Biochemist: This site poses a mixed chemical problem. An exposed aromatic loop wants to be buried, yet the strands beside it carry both acidic and basic side chains, so a binder must cover grease without stranding charge. The target is an acylphosphatase from Caldilineae, and the binder is a nanobody. Residues are numbered straight along each chain, not by an antibody scheme.

Target: MSQDATQSPGTSNDARLEARIYGRVQGVGFRYFVLEQAQTLRLTGTVRNVYFPRRMVEVVAEGPRPQLEQFLRALHRGPSMARVEQVDVQWSAARNEFSSFRIV
Starting nanobody: QVQLQESGGGLVQAGGSLRLSCAASAANLSIYTAGWYRQAPGKERAAAAAASPSGFTWAADSVKGRFTISRDNAKNTVYLQMNSLKPEDTAVYYCAAQRSSDPNKLYWGQGTQVTVSS

The two are predicted to dock like this:
């Protein structure tokens, strides 16, 4: 069961994780895997498929840095049918842009 | 349904710079991945740079550090800033756009010629 007690708007410790995930990552349940992980960790943000110029899954997530680091480890694993070949990551301060986590 | 119009191409000396613009109409580009492909004489069209709706950018290895893609959603426009141009950058540059909800439709502009003289 996800705990939302630590997720507060406007904390100065929140970070933003932007990830681009390449490999066999589309058509394998990757976006739903990401949504489940984000909900469990009480993160906000988005996940989407991108088809050009290279097929990838794009993730933007905000929340406490320790939860984002756990989330990033999950992105490197992916669901069982995926083959994650590369994860490009950019960290920044949270912008408090999202109220939930969504597939878009 | 989205319509794309490129501009800003032309002739430039090696080492010079150009900025390409791609103005979109009939749809809001902010929900599209938009980018640039290029086709040199006798070559296949290849992706040069792209920007996702979230602001992620990608550039081909051959242009990293020299080309920067950006977008201005208020002007419904995506830009390609090309610096340190080389003769091998000579190509027709095409704007392209696609949204995640429509994976079977990639929209193209008509292309703009960039020629880099040595």
């Amino acid at each position: 069961m996800s705990q939302d007690a630590t997720q507060s708007p406007g904390t100065s410790n929140d970070a933003r994780l932007e990830a681009r995930i390449y490999g066999r990552v589309q058509g394998v349940g990757f976006r739903y895997f990401v949504l489940e992980q984000a909900q469990t960790l009480r993160l906000t943000g988005t996940v989407r498929n991108v088809y050009f110029p290279r097929r990838m899954v794009e993730v933007v997530a905000e929340g406490p840095r320790p939860q984002l680091e756990q989330f990033l480890r999950a992105l490197h694993r992916g669901p069982s049918m995926a083959r994650v070949e590369q994860v490009d990551v950019q960290w920044s301060a949270a912008r408090n842009e999202f109220s939930s986590f969504r597939i878009v | 349904q989205v319509q794309l119009q490129e501009s800003g191409g032309g002739l430039v000396q090696a080492g010079g710079s150009l900025r390409l613009s791609c103005a979109a109409s009939a749809a809001n580009l902010s929900i599209y991945t938009a980018g640039w492909y290029r086709q040199a004489p006798g070559k296949e069209r290849a992706a040069a740079a792209a920007a996702s709706p979230s602001g992620f950018t990608w550039a081909a290895d051959s242009v990293k550090g020299r080309f920067t893609i950006s977008r201005d959603n208020a002007k419904n426009t995506v830009y390609l800033q090309m610096n340190s141009l080389k003769p091998e950058d000579t190509a027709v540059y095409y704007c392209a756009a696609q949204r995640s909800s429509d994976p079977n439709k990639l929209y193209w502009g008509q292309g703009t010629q960039v020629t880099v003289s040595s």

Structural biologist: One caution first: both the structures and the outcomes here are computed from modelled interfaces, and nothing has been measured at the bench. The starting nanobody is our first baseline.

Biochemist: How does T33→V/A50→V, in CDR1 and CDR2, alter the way the binder recognises the target?

Structural biologist: Predicted recognition worsens. In the baseline, T33 packs on the target's F52, and A50 on F52 and P53. With both valines, neither contact is confidently modelled. Both edits add hydrophobic character, and V50 is also bulkier than alanine, which may crowd the loop. The pair can't be separated, and the baseline stays.

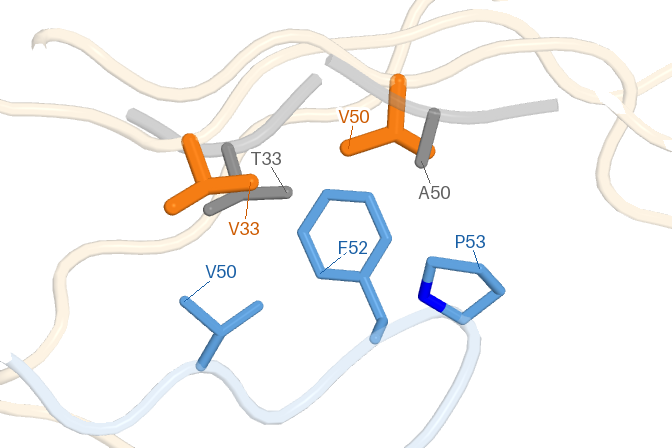
T33→V and A50→V near target residues V50, F52 and P53, with the old side chains in gray, the new ones in orange and the target in blue. Throughout, dashed lines are the polar contacts of just the one model drawn; the text goes by what most predictions agree on, which may be fewer bonds.

Biochemist: Please excuse the basic question, but what does S52→T/S54→A, both in CDR2, do to affinity for the target?

Structural biologist: It raises it by a large margin, in the prediction. Both serines hydrogen-bond to the target's E58. T52 keeps that bond and also packs on V50 and E58, while A54 swaps its bond for packing on E58. Nearby, the binder's F56 gains M56 and lets go of E18 and E58, and S100 moves its hydrogen bond from the backbone of N49 to that of V104. The extra methyl of threonine probably helps, though the edits came together. This candidate becomes the baseline.

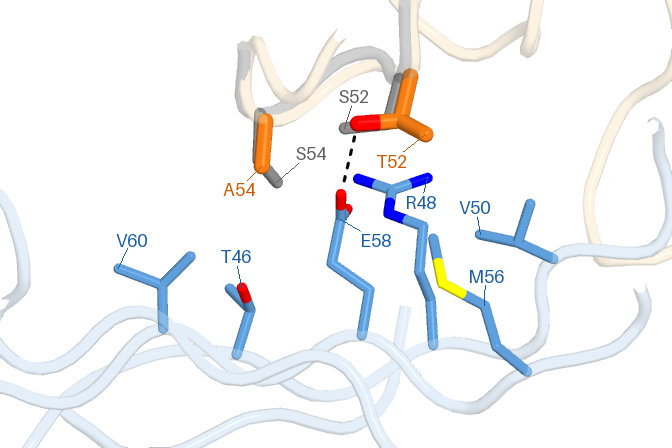
S52→T and S54→A near target residues V50, M56 and E58.

Biochemist: Is binding to the target worse or better with I31→T/Q98→T, in CDR1 and CDR3?

Structural biologist: Much worse, by prediction. I31 only grazes the target's R48, but Q98 packs on Y51 and F52. Neither threonine has a dependable modelled contact. Threonine is shorter than glutamine, so lost reach at 98 is a plausible cause, though the change at 31 may contribute. The baseline stands.

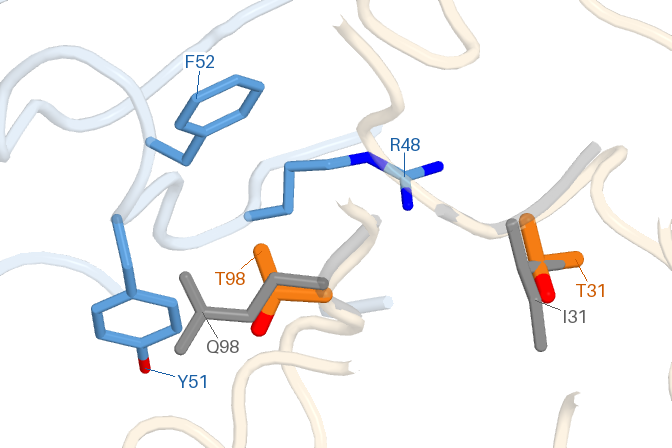
I31→T and Q98→T near target residues R48, Y51 and F52.

Biochemist: How does I31→L/K105→H, in CDR1 and CDR3, alter recognition?

Structural biologist: Recognition improves, in the prediction. The contacts hardly say why: L31 brushes R48 just as I31 did, and position 105 has no steady target contact with either residue. Leucine does keep the side chain hydrophobic and the same size. Both edits are carried forward.

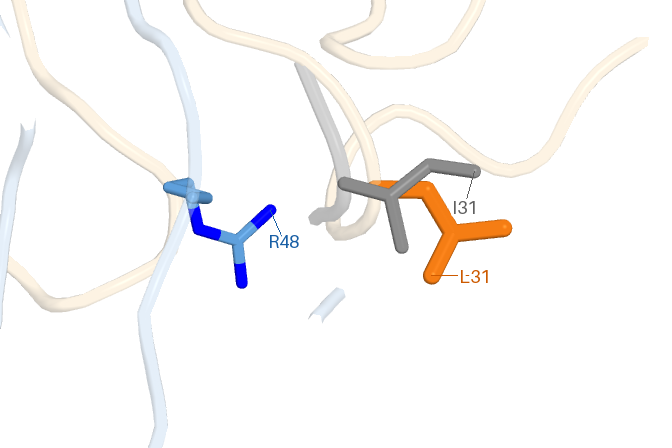
I31→L near target residue R48.

Biochemist: Please excuse another basic question, but what does T33→M/S100→W do to affinity? One edit is in CDR1, the other in CDR3.

Structural biologist: It is predicted to reduce it greatly. T33 packs on F52. S100 makes a backbone hydrogen bond to Y51, and its side chain bonds to the backbone of V104. None of this is reliably kept. Tryptophan is far larger than serine and cannot simply replace its hydroxyl, which may be the main trouble, but M33 is also bulkier. The baseline is unchanged.

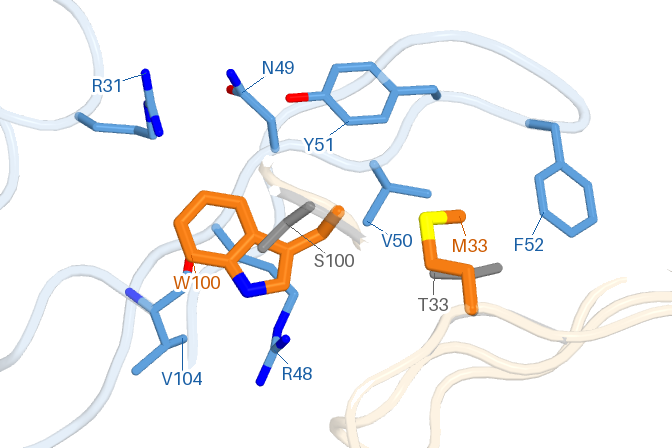
T33→M and S100→W, laid onto the earlier design's pose, near target residues Y51, F52 and V104.

Biochemist: Is binding worse or better with P53→E/A54→H, side by side in CDR2?

Structural biologist: Far worse, as modelled. P53 packs on R48 and A54 on E58, and both contacts become uncertain. On charge alone, E53 might be expected to suit R48, so the contacts don't explain the result. Histidine's bulk in place of alanine is one possible cause. We keep the baseline.

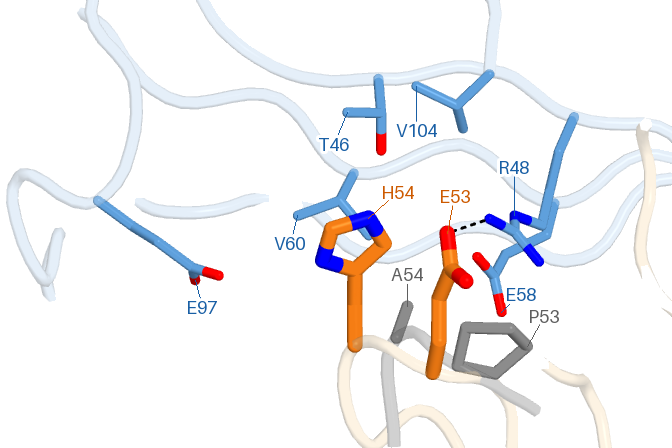
P53→E and A54→H near target residues R48 and E58.

Biochemist: How does P53→S/A96→Q, in CDR2 and CDR3, alter recognition?

Structural biologist: Recognition worsens severely, by prediction. P53's packing on R48 and A96's packing on F52 are no longer modelled with confidence. Both edits put a polar side chain where a nonpolar one had packed, which may weaken the fit. Which one matters more is unknown, and the baseline holds.

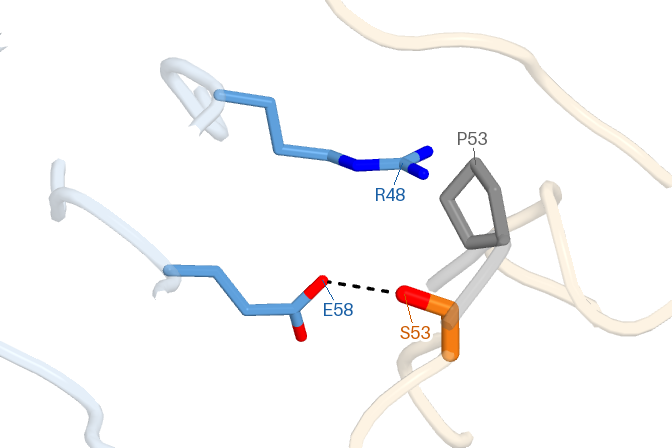
P53→S near target residues R48 and E58.

Biochemist: What does A96→W/R99→V, both in CDR3, do to affinity for the target?

Structural biologist: The prediction is a large reduction. A96 packs on F52, whereas R99 only skims Y51. Neither replacement finds a trustworthy place. An aromatic partner for F52 sounds attractive, but tryptophan is much larger than alanine and may not fit. The loss of R99's charge can't be ruled out either. The baseline remains.

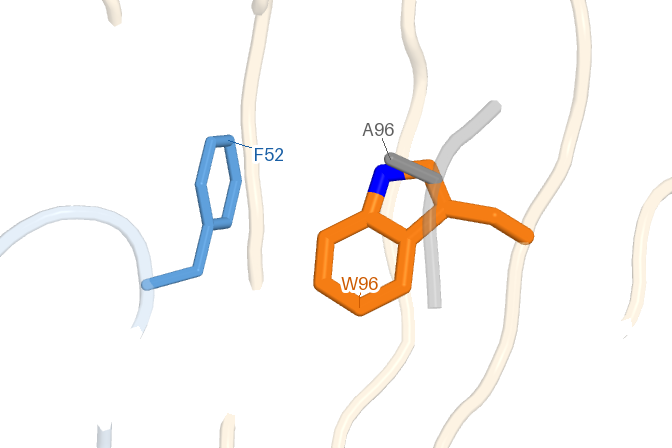
A96→W near target residue F52.

Biochemist: Is binding worse or better with A50→R/F56→N, both in CDR2?

Structural biologist: Much worse, in the modelled comparison. A50 packs on P53, and F56 on R20 and M56. Neither new side chain is placed with confidence. The candidate puts a large charge at 50 and removes an aromatic ring at 56, and either could plausibly be costly. It is set aside.

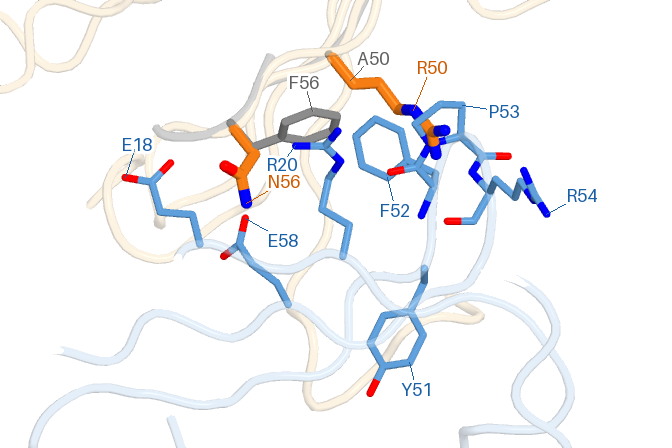
A50→R and F56→N, laid onto the earlier design's pose, near target residues R20, F52 and P53.

Biochemist: How does L31→Q/F56→Q, in CDR1 and CDR2, alter recognition?

Structural biologist: Predicted recognition worsens by a wide margin. L31 contributes only a light touch on R48, while F56 packs on R20 and M56, and the model can't hold either contact. Glutamine is long enough to reach, but it lacks the ring, so lost aromatic surface at 56 is a reasonable suspicion. The baseline stays put.

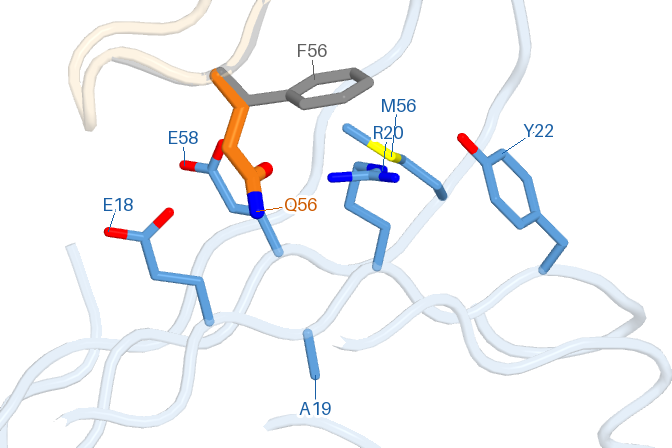
F56→Q, laid onto the earlier design's pose, near target residues R20 and M56.

Biochemist: What does S100→G/L106→Y, both in CDR3, do to affinity?

Structural biologist: It lowers it sharply, by prediction. G100 keeps the backbone hydrogen bond to Y51 but, having no side chain, loses the one to the backbone of V104. L106 packs on F52, whereas Y106 merely grazes Y51 and F52. Both losses probably count, in unknown proportion. The baseline survives.

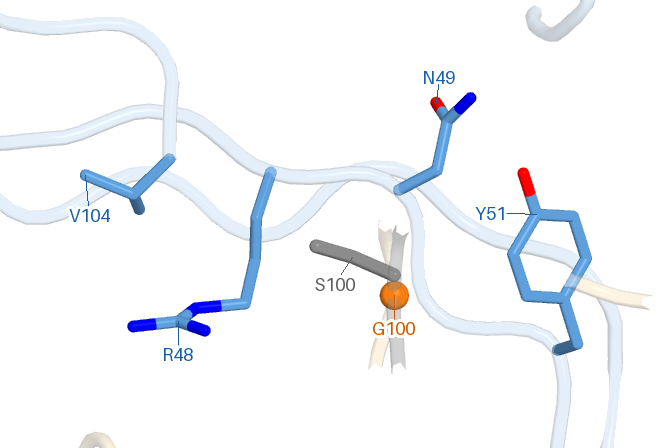
S100→G near target residues N49, Y51 and V104.

Biochemist: Is binding worse or better with Q98→T/H105→K? The second edit restores the starting residue in CDR3.

Structural biologist: Far worse, in the prediction. Q98's packing on Y51 and F52 is again lost from the confident picture, while H105 had no steady contact to lose. That points towards the shorter side chain at 98, as with the earlier threonine there, but neither candidate tests it alone. The edits are dropped.

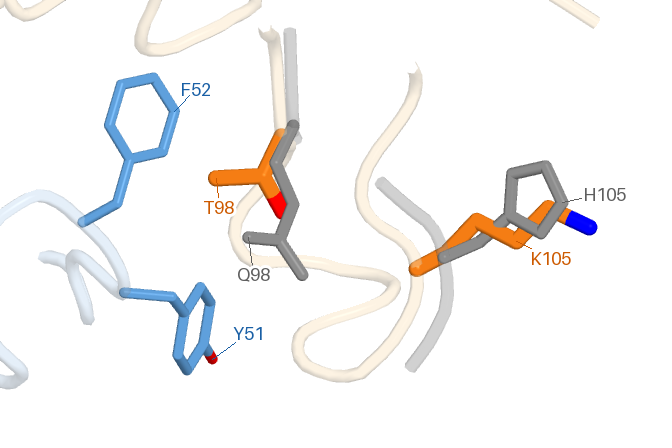
Q98→T and H105→K near target residues Y51 and F52.

Biochemist: How does N28→D/A50→S, in CDR1 and CDR2, alter recognition?

Structural biologist: Recognition improves, as predicted. S50 still packs on P53, and position 28 has no steady target contact before or after. Serine is nearly as small as alanine, which may be why it is tolerated, but the contacts don't account for the gain. Both edits join the baseline.

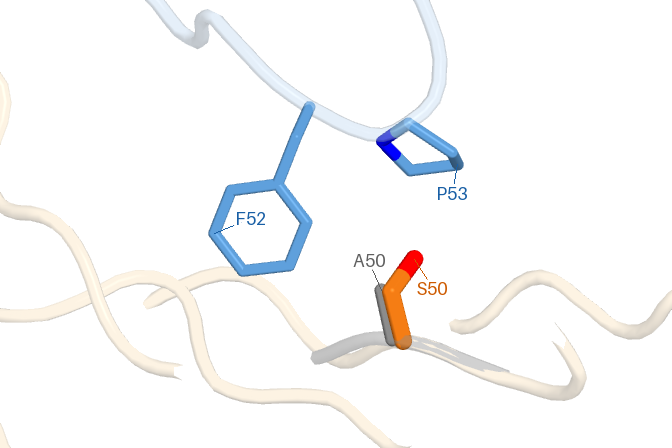
A50→S near target residues F52 and P53.

Biochemist: What does A34→I/Q98→G, in CDR1 and CDR3, do to affinity?

Structural biologist: It is expected to cut it heavily. I34 still only skims F52, as A34 did. G98 loses the packing on Y51 and slips to a faint touch on F52. Around them, the binder's F56 trades M56 for E18 and A19, and A96 no longer packs on F52. Removing the side chain at 98 is a likely contributor, though I34's added bulk may matter too. The baseline is kept.

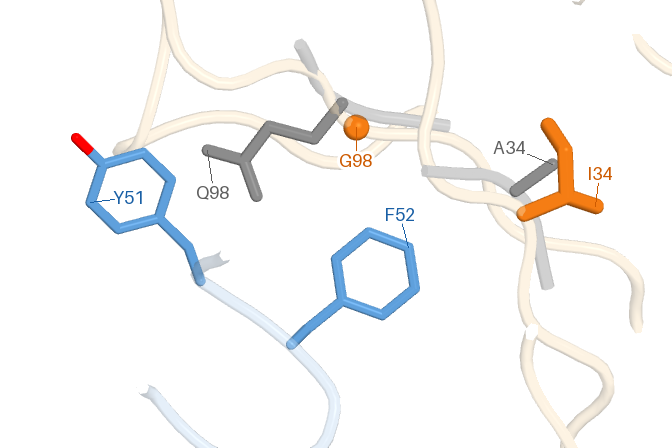
A34→I and Q98→G near target residues Y51 and F52.

Biochemist: Is binding worse or better with A34→L/P103→F, in CDR1 and CDR3?

Structural biologist: Much worse, by prediction. A34 barely meets F52, while P103 packs on Y51, and neither replacement is confidently positioned. Both new side chains are larger, so crowding is a fair guess, with no way to say where. The baseline doesn't move.

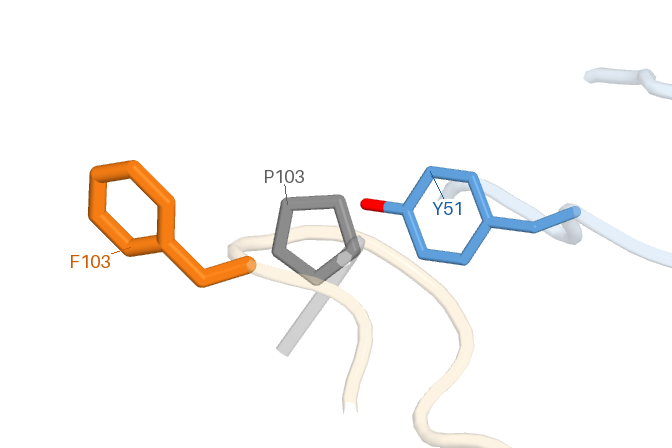
P103→F, laid onto the earlier design's pose, near target residue Y51.

Biochemist: How does F56→Y/L106→K, in CDR2 and CDR3, alter recognition?

Structural biologist: Predicted recognition improves. Y56 keeps the ring and its packing on R20 and M56, and K106 still packs on F52, presumably through the carbon chain of the lysine. The listed contacts are therefore preserved, and they don't reveal where the gain arises. This candidate is the new baseline.

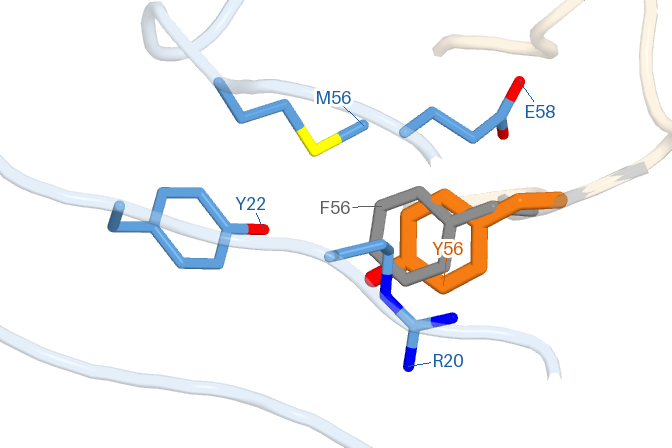
F56→Y near target residues R20 and M56.

Biochemist: What does S50→L/R99→E, in CDR2 and CDR3, do to affinity?

Structural biologist: The predicted effect is a large reduction. S50 lightly touches F52 and P53, and R99 lightly touches Y51; both contacts become unreliable. Leucine is bulkier than serine, and glutamate reverses the charge at 99, so either may be at fault. The baseline stands.

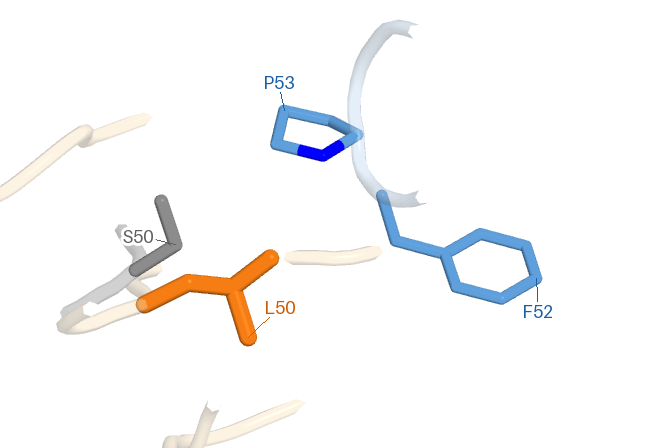
S50→L near target residues F52 and P53.

Biochemist: Which candidate is best overall, then?

Structural biologist: The one that brought in F56→Y/L106→K, predicted to bind far better than the start. It also carries S52→T, S54→A, I31→L, K105→H, N28→D and A50→S.

Final nanobody: QVQLQESGGGLVQAGGSLRLSCAASAADLSLYTAGWYRQAPGKERAAAASATPAGYTWAADSVKGRFTISRDNAKNTVYLQMNSLKPEDTAVYYCAAQRSSDPNHKYWGQGTQVTVSS

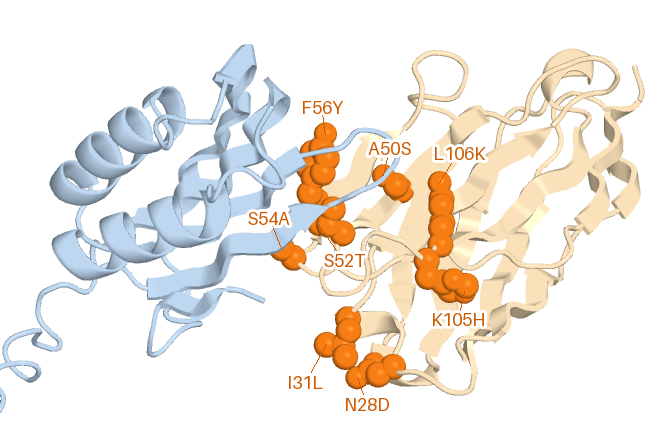
The whole final complex, with the target in pale blue, the binder in pale orange and the side chains that differ from the start as orange spheres.

Biochemist: So what does this target want from a binder?

Structural biologist: The predictions favor close, well-fitted cover over the F52 loop, with polar contacts at its edges. Around F52 and P53, keep position 50 small: alanine and serine serve, while candidates with valine, leucine or arginine fall back. T33 and A96 also look best left alone, and so does A34. Q98 should keep its length and polarity over Y51 and F52, since threonine and glycine both accompany large losses. P103 is best kept on Y51.

On the strands, T52 pairs a hydrogen bond to E58 with packing on V50, beside a small A54. P53 suits R48 better than serine or glutamate appear to. Position 56 wants an aromatic ring against R20 and M56; phenylalanine and tyrosine both work, unlike asparagine and glutamine. S100 should stay a small hydroxyl residue that can bond to the target's backbone. Position 106 accepts leucine or lysine, with tyrosine doubtful.

Avoid bulk at 50, 54 and 96, and avoid losing the ring at 56. All of this keeps its doubt, because every edit was tried alongside another, and no single one has been isolated.